# Nanobody substitutions against ferrous iron transport protein A

Target, ferrous iron transport protein A from Gammaproteobacteria: MIKAVFSLLPNILAKLSSSKNQTTIQNRQVKKLYNAELSRMYTIENVASNDPKMNDFLFTLGCFKGQQVTLISHLSGNYVIAVKDARYSIDADLAKAIILV

Starting nanobody (VHH, 125 residues): QVQLVESGGGSVQAGGSLRLSCAASGTTLSDNVVGWFRQAPGKEREGVAALNSSRGRTYYADSVKGRFTVSLDNAKNTVYLQMNSLKPEDTALYYCAAREPGRGGPTGYDDKIYWGQGTQVTVSA

The target site centres on a helical stretch that includes Lys53, Met54, Asp56, Phe57, Phe59, Thr60 and Leu61. Beside it lie loop and strand residues such as Phe64, Lys84 and Tyr88. The starting binder meets the helix mainly with CDR3 and framework residues, and the neighbouring surface with CDR2. Numbering is sequential along each chain and follows no antibody scheme. Every structure and binding effect described here is computed rather than measured.

Trial 1. The variant with glycine in place of the binder's Asp110 is predicted to bind more weakly than the starting design, which stays. Neither residue makes steady contact with the target from this CDR3 position. However, the adjacent Tyr109 loses the target's Leu94, while the binder's Arg55 gains the target's Tyr88. Glycine may loosen the loop that positions Tyr109.

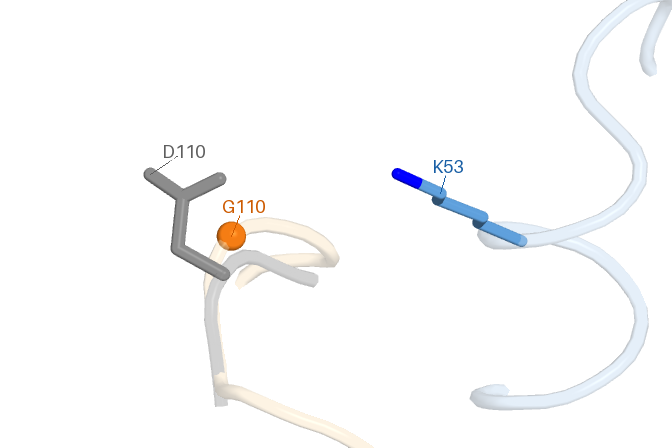
Glycine in place of Asp110 near the target's Lys53, with the old side chain gray, the new residue orange and the target blue. Dashes in these pictures mark polar contacts in a single prediction; the text follows the consensus of the predictions, so the two can differ.

Trial 2. Tryptophan in place of the binder's Tyr109 is predicted to be stronger than the starting design and is carried forward. Tyrosine packs against the target's Asp51, Lys53, Met54, Phe57 and Leu94 and hydrogen-bonds to Asp51. Tryptophan gives up that bond but touches the same residues. Its larger ring probably covers this partly hydrophobic patch more fully.

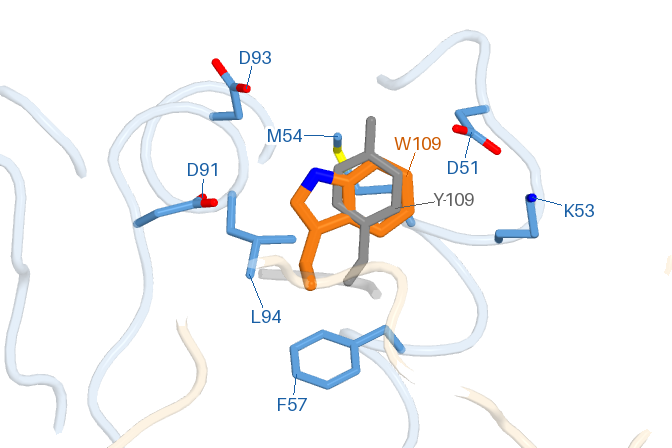
Tryptophan in place of Tyr109, with target residues including Asp51, Met54, Phe57 and Leu94.

Trial 3. Phenylalanine in place of the binder's Asn52 is expected to give looser binding than the best design so far and is dropped. In CDR2, asparagine only grazes the target's Tyr88, whereas phenylalanine lies against its Thr60, Leu61, Gly62, Phe64 and Lys84. The binder shifts, and its Thr58 loses a backbone hydrogen bond to the target's Lys84. Its Tyr59 gives up the target's Gly62 and Lys84 while gaining Phe59. The new ring seems to displace useful contacts as it makes its own.

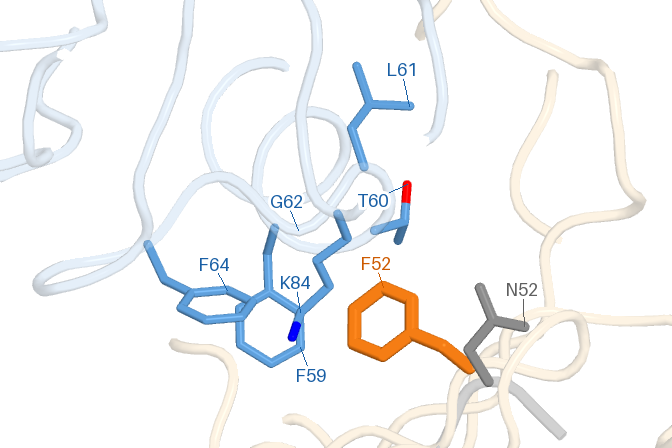
Phenylalanine in place of Asn52 near the target's Thr60, Leu61, Phe64 and Lys84, with the old binder laid onto the new pose.

Trial 4. With threonine in place of Gly102, the binder's predicted binding ranks alongside that of the best design so far, which stays. Neither residue has a steady target contact, so this part of CDR3 apparently has room for a small side chain but nothing for it to grip. Elsewhere, the binder's Arg55 picks up the target's Ala86, to no clear benefit.

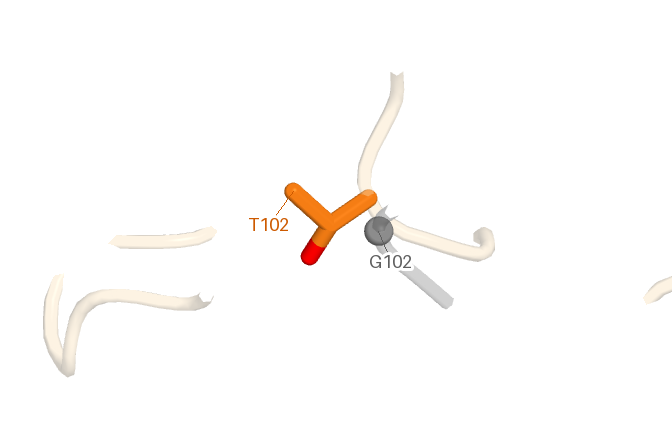
Threonine in place of Gly102, with no target residue close enough to draw.

Trial 5. The variant with glutamine in place of the binder's Arg99 is modelled as far weaker than the best design so far and is dropped. From CDR3, arginine rests on the target's Phe57 and Thr60 and hydrogen-bonds to Thr60. The variant cannot be placed reliably on the target. The shorter, neutral glutamine may cover too little of the helix.

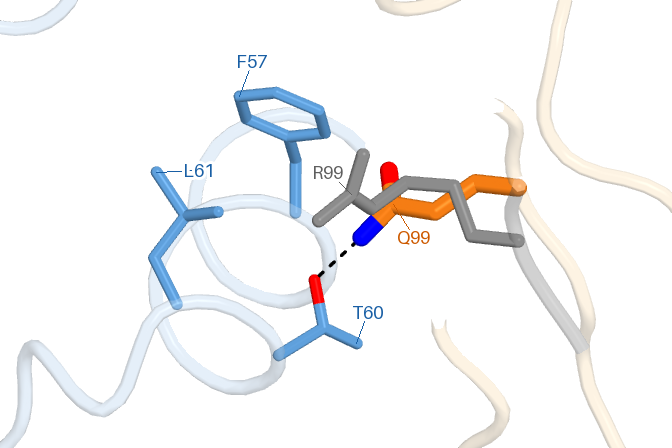
Glutamine in place of Arg99, with the target's Phe57, Thr60 and Leu61.

Trial 6. Serine in place of the binder's Tyr59 is predicted to be far weaker than the best design so far and is not kept. This CDR2 tyrosine spans the target's Leu61, Gly62, Phe64 and Lys84 and hydrogen-bonds to its Tyr88. With serine, no dependable binding arrangement emerges. Serine retains a hydroxyl, but presumably lacks both the reach to use it and the surface to replace the ring.

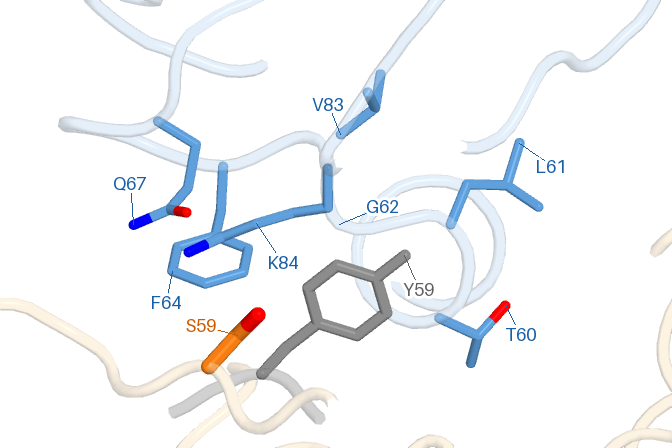
Serine in place of Tyr59, with target residues including Leu61, Gly62, Phe64 and Lys84.

Trial 7. Aspartate in place of the binder's Trp109 is expected to give much looser binding than the best design so far, so tryptophan stays. The variant's position on the target is uncertain. The substitution removes the ring that covers the target's Met54, Phe57 and Leu94, and it would put a negative charge near the target's Asp51, Asp91 and Asp93. Lost packing and repulsion could both contribute.

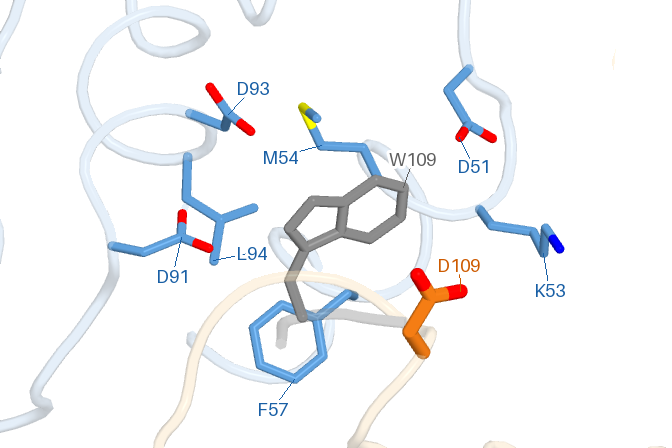
Aspartate in place of Trp109, laid onto the earlier design's pose, with target residues including Asp51, Phe57, Asp91 and Leu94.

Trial 8. With alanine in place of Val33, the binder ranks far below the best design so far in predicted binding, and valine stays. This CDR1 valine touches the target's Thr60, and the alanine variant finds no convincing fit. That is a large effect for a modest contact. The branched side chain may fill a gap against the helix or support the neighbouring binder loops.

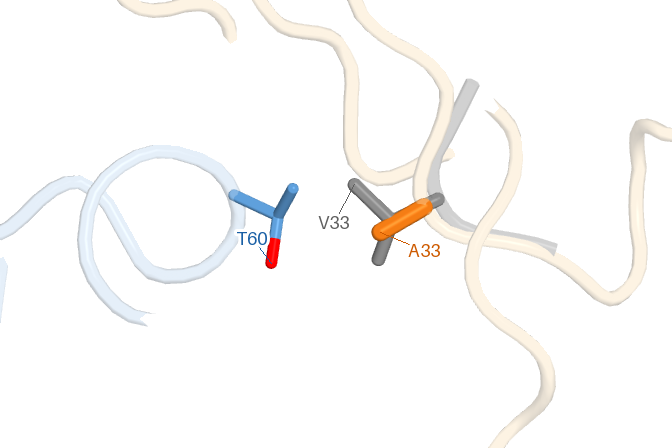
Alanine in place of Val33, with the target's Thr60.

Trial 9. The variant with lysine in place of the binder's Arg99 is computed to bind far more weakly than the best design so far and is dropped. As with glutamine, the complex cannot be modelled with confidence. Lysine preserves the positive charge, so charge alone seems insufficient. Arginine's broad, flat end group may suit the target's Phe57 and Thr60 better than lysine's compact amine.

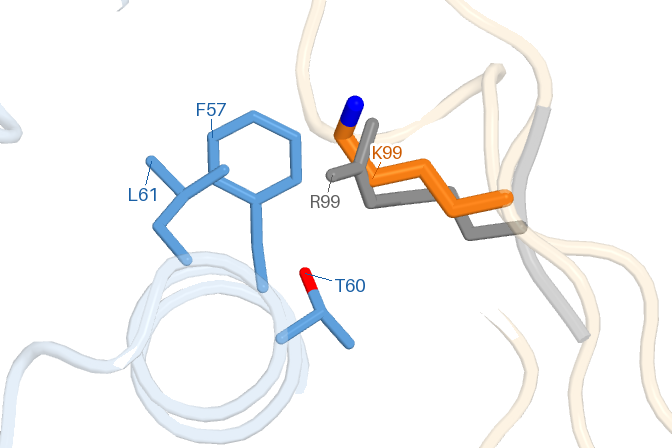
Lysine in place of Arg99, with the target's Phe57, Thr60 and Leu61.

Trial 10. Glutamate in place of the binder's Gly108 is predicted to be equivalent to the best design so far, which stays. Neither residue holds a steady contact from this CDR3 position. The binder shifts and its Trp109 loses the target's Asp51, which suggests that this edge of the tryptophan's patch is dispensable.

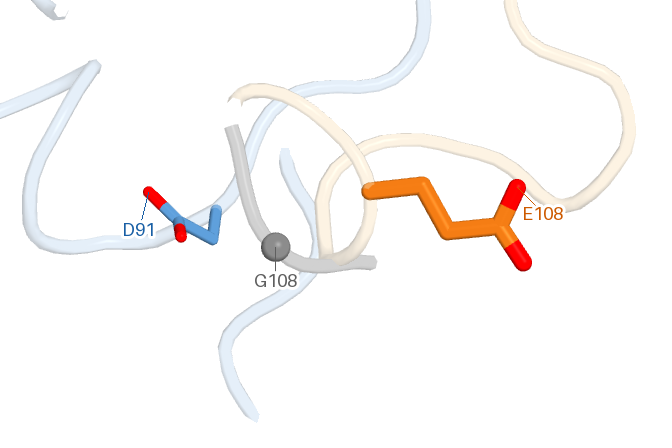
Glutamate in place of Gly108, with the target's Asp91.

Trial 11. Leucine in place of the binder's Pro106 is expected to bind on a par with the best design so far and is not adopted. Proline sits against the target's Ser89, while leucine only brushes its Ser89, Ile90 and Asp91. The longer hydrophobic side chain apparently finds no pocket along this strand.

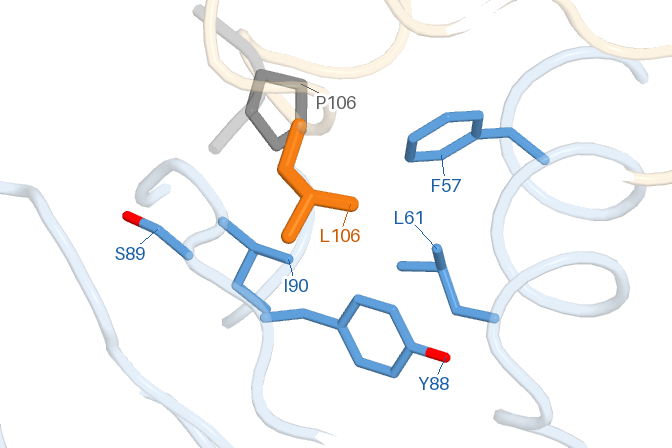
Leucine in place of Pro106, with target residues including Tyr88, Ser89 and Ile90.

Trial 12. With asparagine in place of Arg99, the binder's predicted binding ranks far below that of the best design so far, and arginine stays. Asparagine still touches the target's Phe57 and hydrogen-bonds to its Thr60, but no longer packs against Thr60. The binder's Ile113 gains contact with the target's Phe57. The hydrogen bond is evidently not enough, and side-chain bulk may matter more.

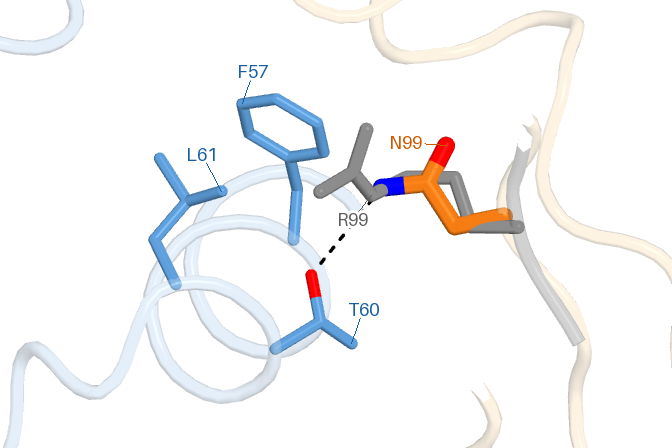
Asparagine in place of Arg99, with the target's Phe57, Thr60 and Leu61.

Trial 13. The variant with tyrosine in place of the binder's Arg99 is predicted to be far weaker than the best design so far and is dropped. No trustworthy arrangement replaces the one in which arginine meets the target's Phe57 and Thr60, so contacts cannot explain the result. Tyrosine has bulk, but its rigid ring may not fit among the surrounding side chains.

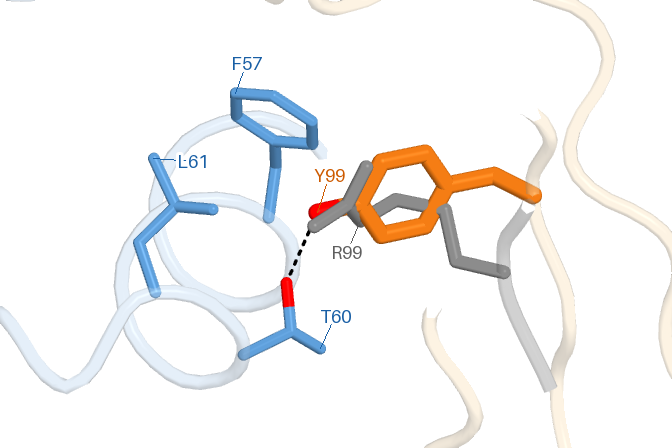
Tyrosine in place of Arg99, with the target's Phe57, Thr60 and Leu61.

Trial 14. Leucine in place of the binder's Ile113 is predicted to be stronger than the best design so far and is carried forward with Trp109. Both isomers pack against the target's Asp56 from the end of CDR3. The differences lie elsewhere: the binder's Lys112 now reaches the target's Phe57, and its Arg55 reaches the target's Ala86. Moving the side-chain branch away from the backbone may let the loop settle better on the helix.

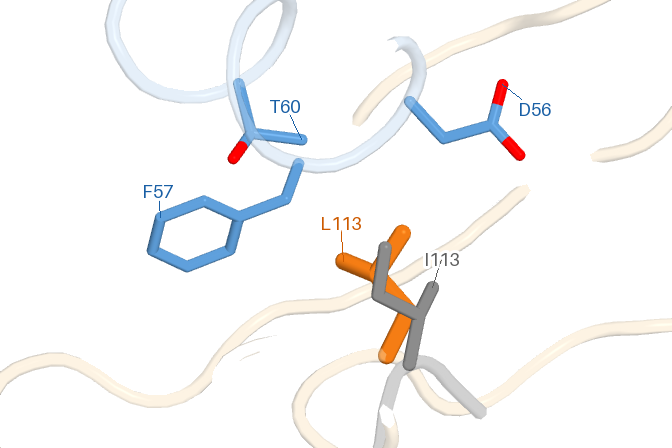
Leucine in place of Ile113, with the target's Asp56, Phe57 and Thr60.

Trial 15. Leucine in place of the binder's Pro106, now alongside Leu113, is expected to bind on a par with the best design so far, and proline stays. Here proline packs against the target's Asn78, Ser89, Ile90 and Asp91, and leucine merely skims the last three. The binder's Tyr59 gains the target's Leu61, while its Arg55, Arg57 and Lys112 lose packing on the target's Ala86, Lys84 and Phe57, respectively. The contacts do not explain why this costs so little.

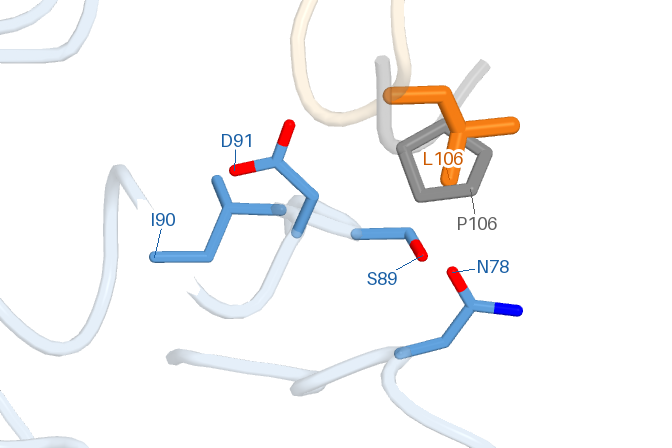
Leucine in place of Pro106, with the target's Asn78, Ser89, Ile90 and Asp91.

Trial 16. With tyrosine in place of Arg99, now alongside Leu113, the binder ranks above the best design so far in predicted binding, and the substitution is kept. Arginine's packing and hydrogen bonds with the target's Thr60 give way to a ring against its Phe57 and Leu61. The binder's Val33 now touches the target's Tyr88, its Asn52 hydrogen-bonds to that tyrosine, and its Ala50 moves from the target's Phe59 to Thr60. This variant differs from that of trial 13 only at binder position 113. Leucine there may let CDR3 accommodate a ring that suits this hydrophobic surface.

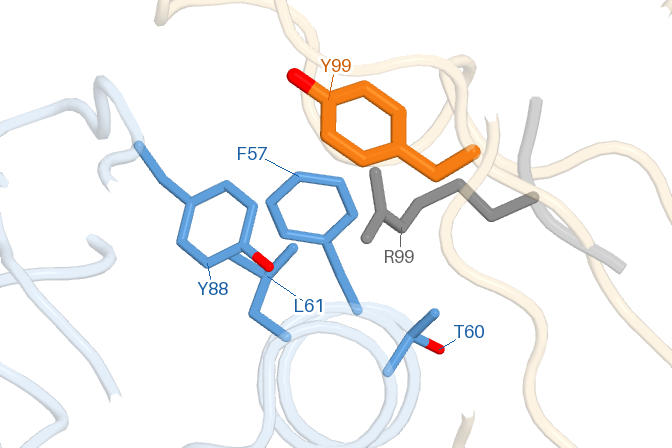
Tyrosine in place of Arg99, with the target's Phe57, Thr60, Leu61 and Tyr88.

The best design overall carries Tyr99, Trp109 and Leu113. It is predicted to bind far better than the starting design, and its modelled interface is moderately confident.

Final nanobody: QVQLVESGGGSVQAGGSLRLSCAASGTTLSDNVVGWFRQAPGKEREGVAALNSSRGRTYYADSVKGRFTVSLDNAKNTVYLQMNSLKPEDTALYYCAAYEPGRGGPTGWDDKLYWGQGTQVTVSA

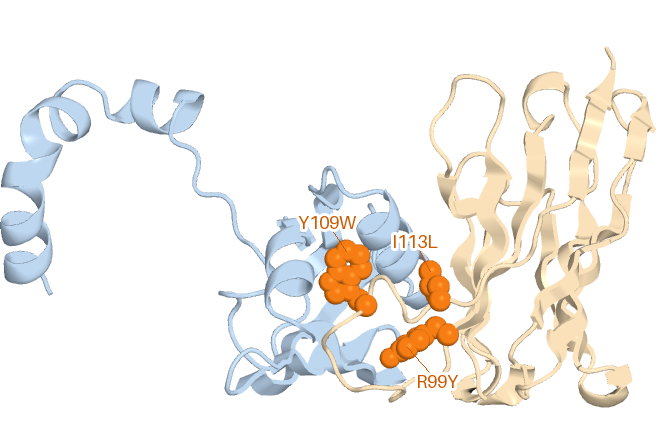
The whole final complex, with the target pale blue, the binder pale orange and the side chains that differ from the start as orange spheres.

Against this target, the predictions favor large aromatic side chains around its Phe57. Tryptophan at binder position 109 covers the target's Met54, Phe57 and Leu94. Tyrosine at 99 covers its Phe57 and Leu61, but is favored only with leucine at 113. With isoleucine there, arginine is the best residue tried at 99.

The predictions also favor keeping the binder's Val33 against the target's Thr60, and its Tyr59 against the target's Phe64 and Lys84. In the final model, the binder's Arg45 and Arg57 form salt bridges with the target's Asp56 and Asp85, respectively, and its Phe37 and Trp115 rest on the helix, though none of these is tested by substitution.

The substitutions tried at binder positions 102, 106 and 108 make little predicted difference. The predictions argue against shrinking the side chains at 33 and 59, and against aspartate at 109, phenylalanine at 52, glycine at 110, and glutamine, lysine or asparagine at 99.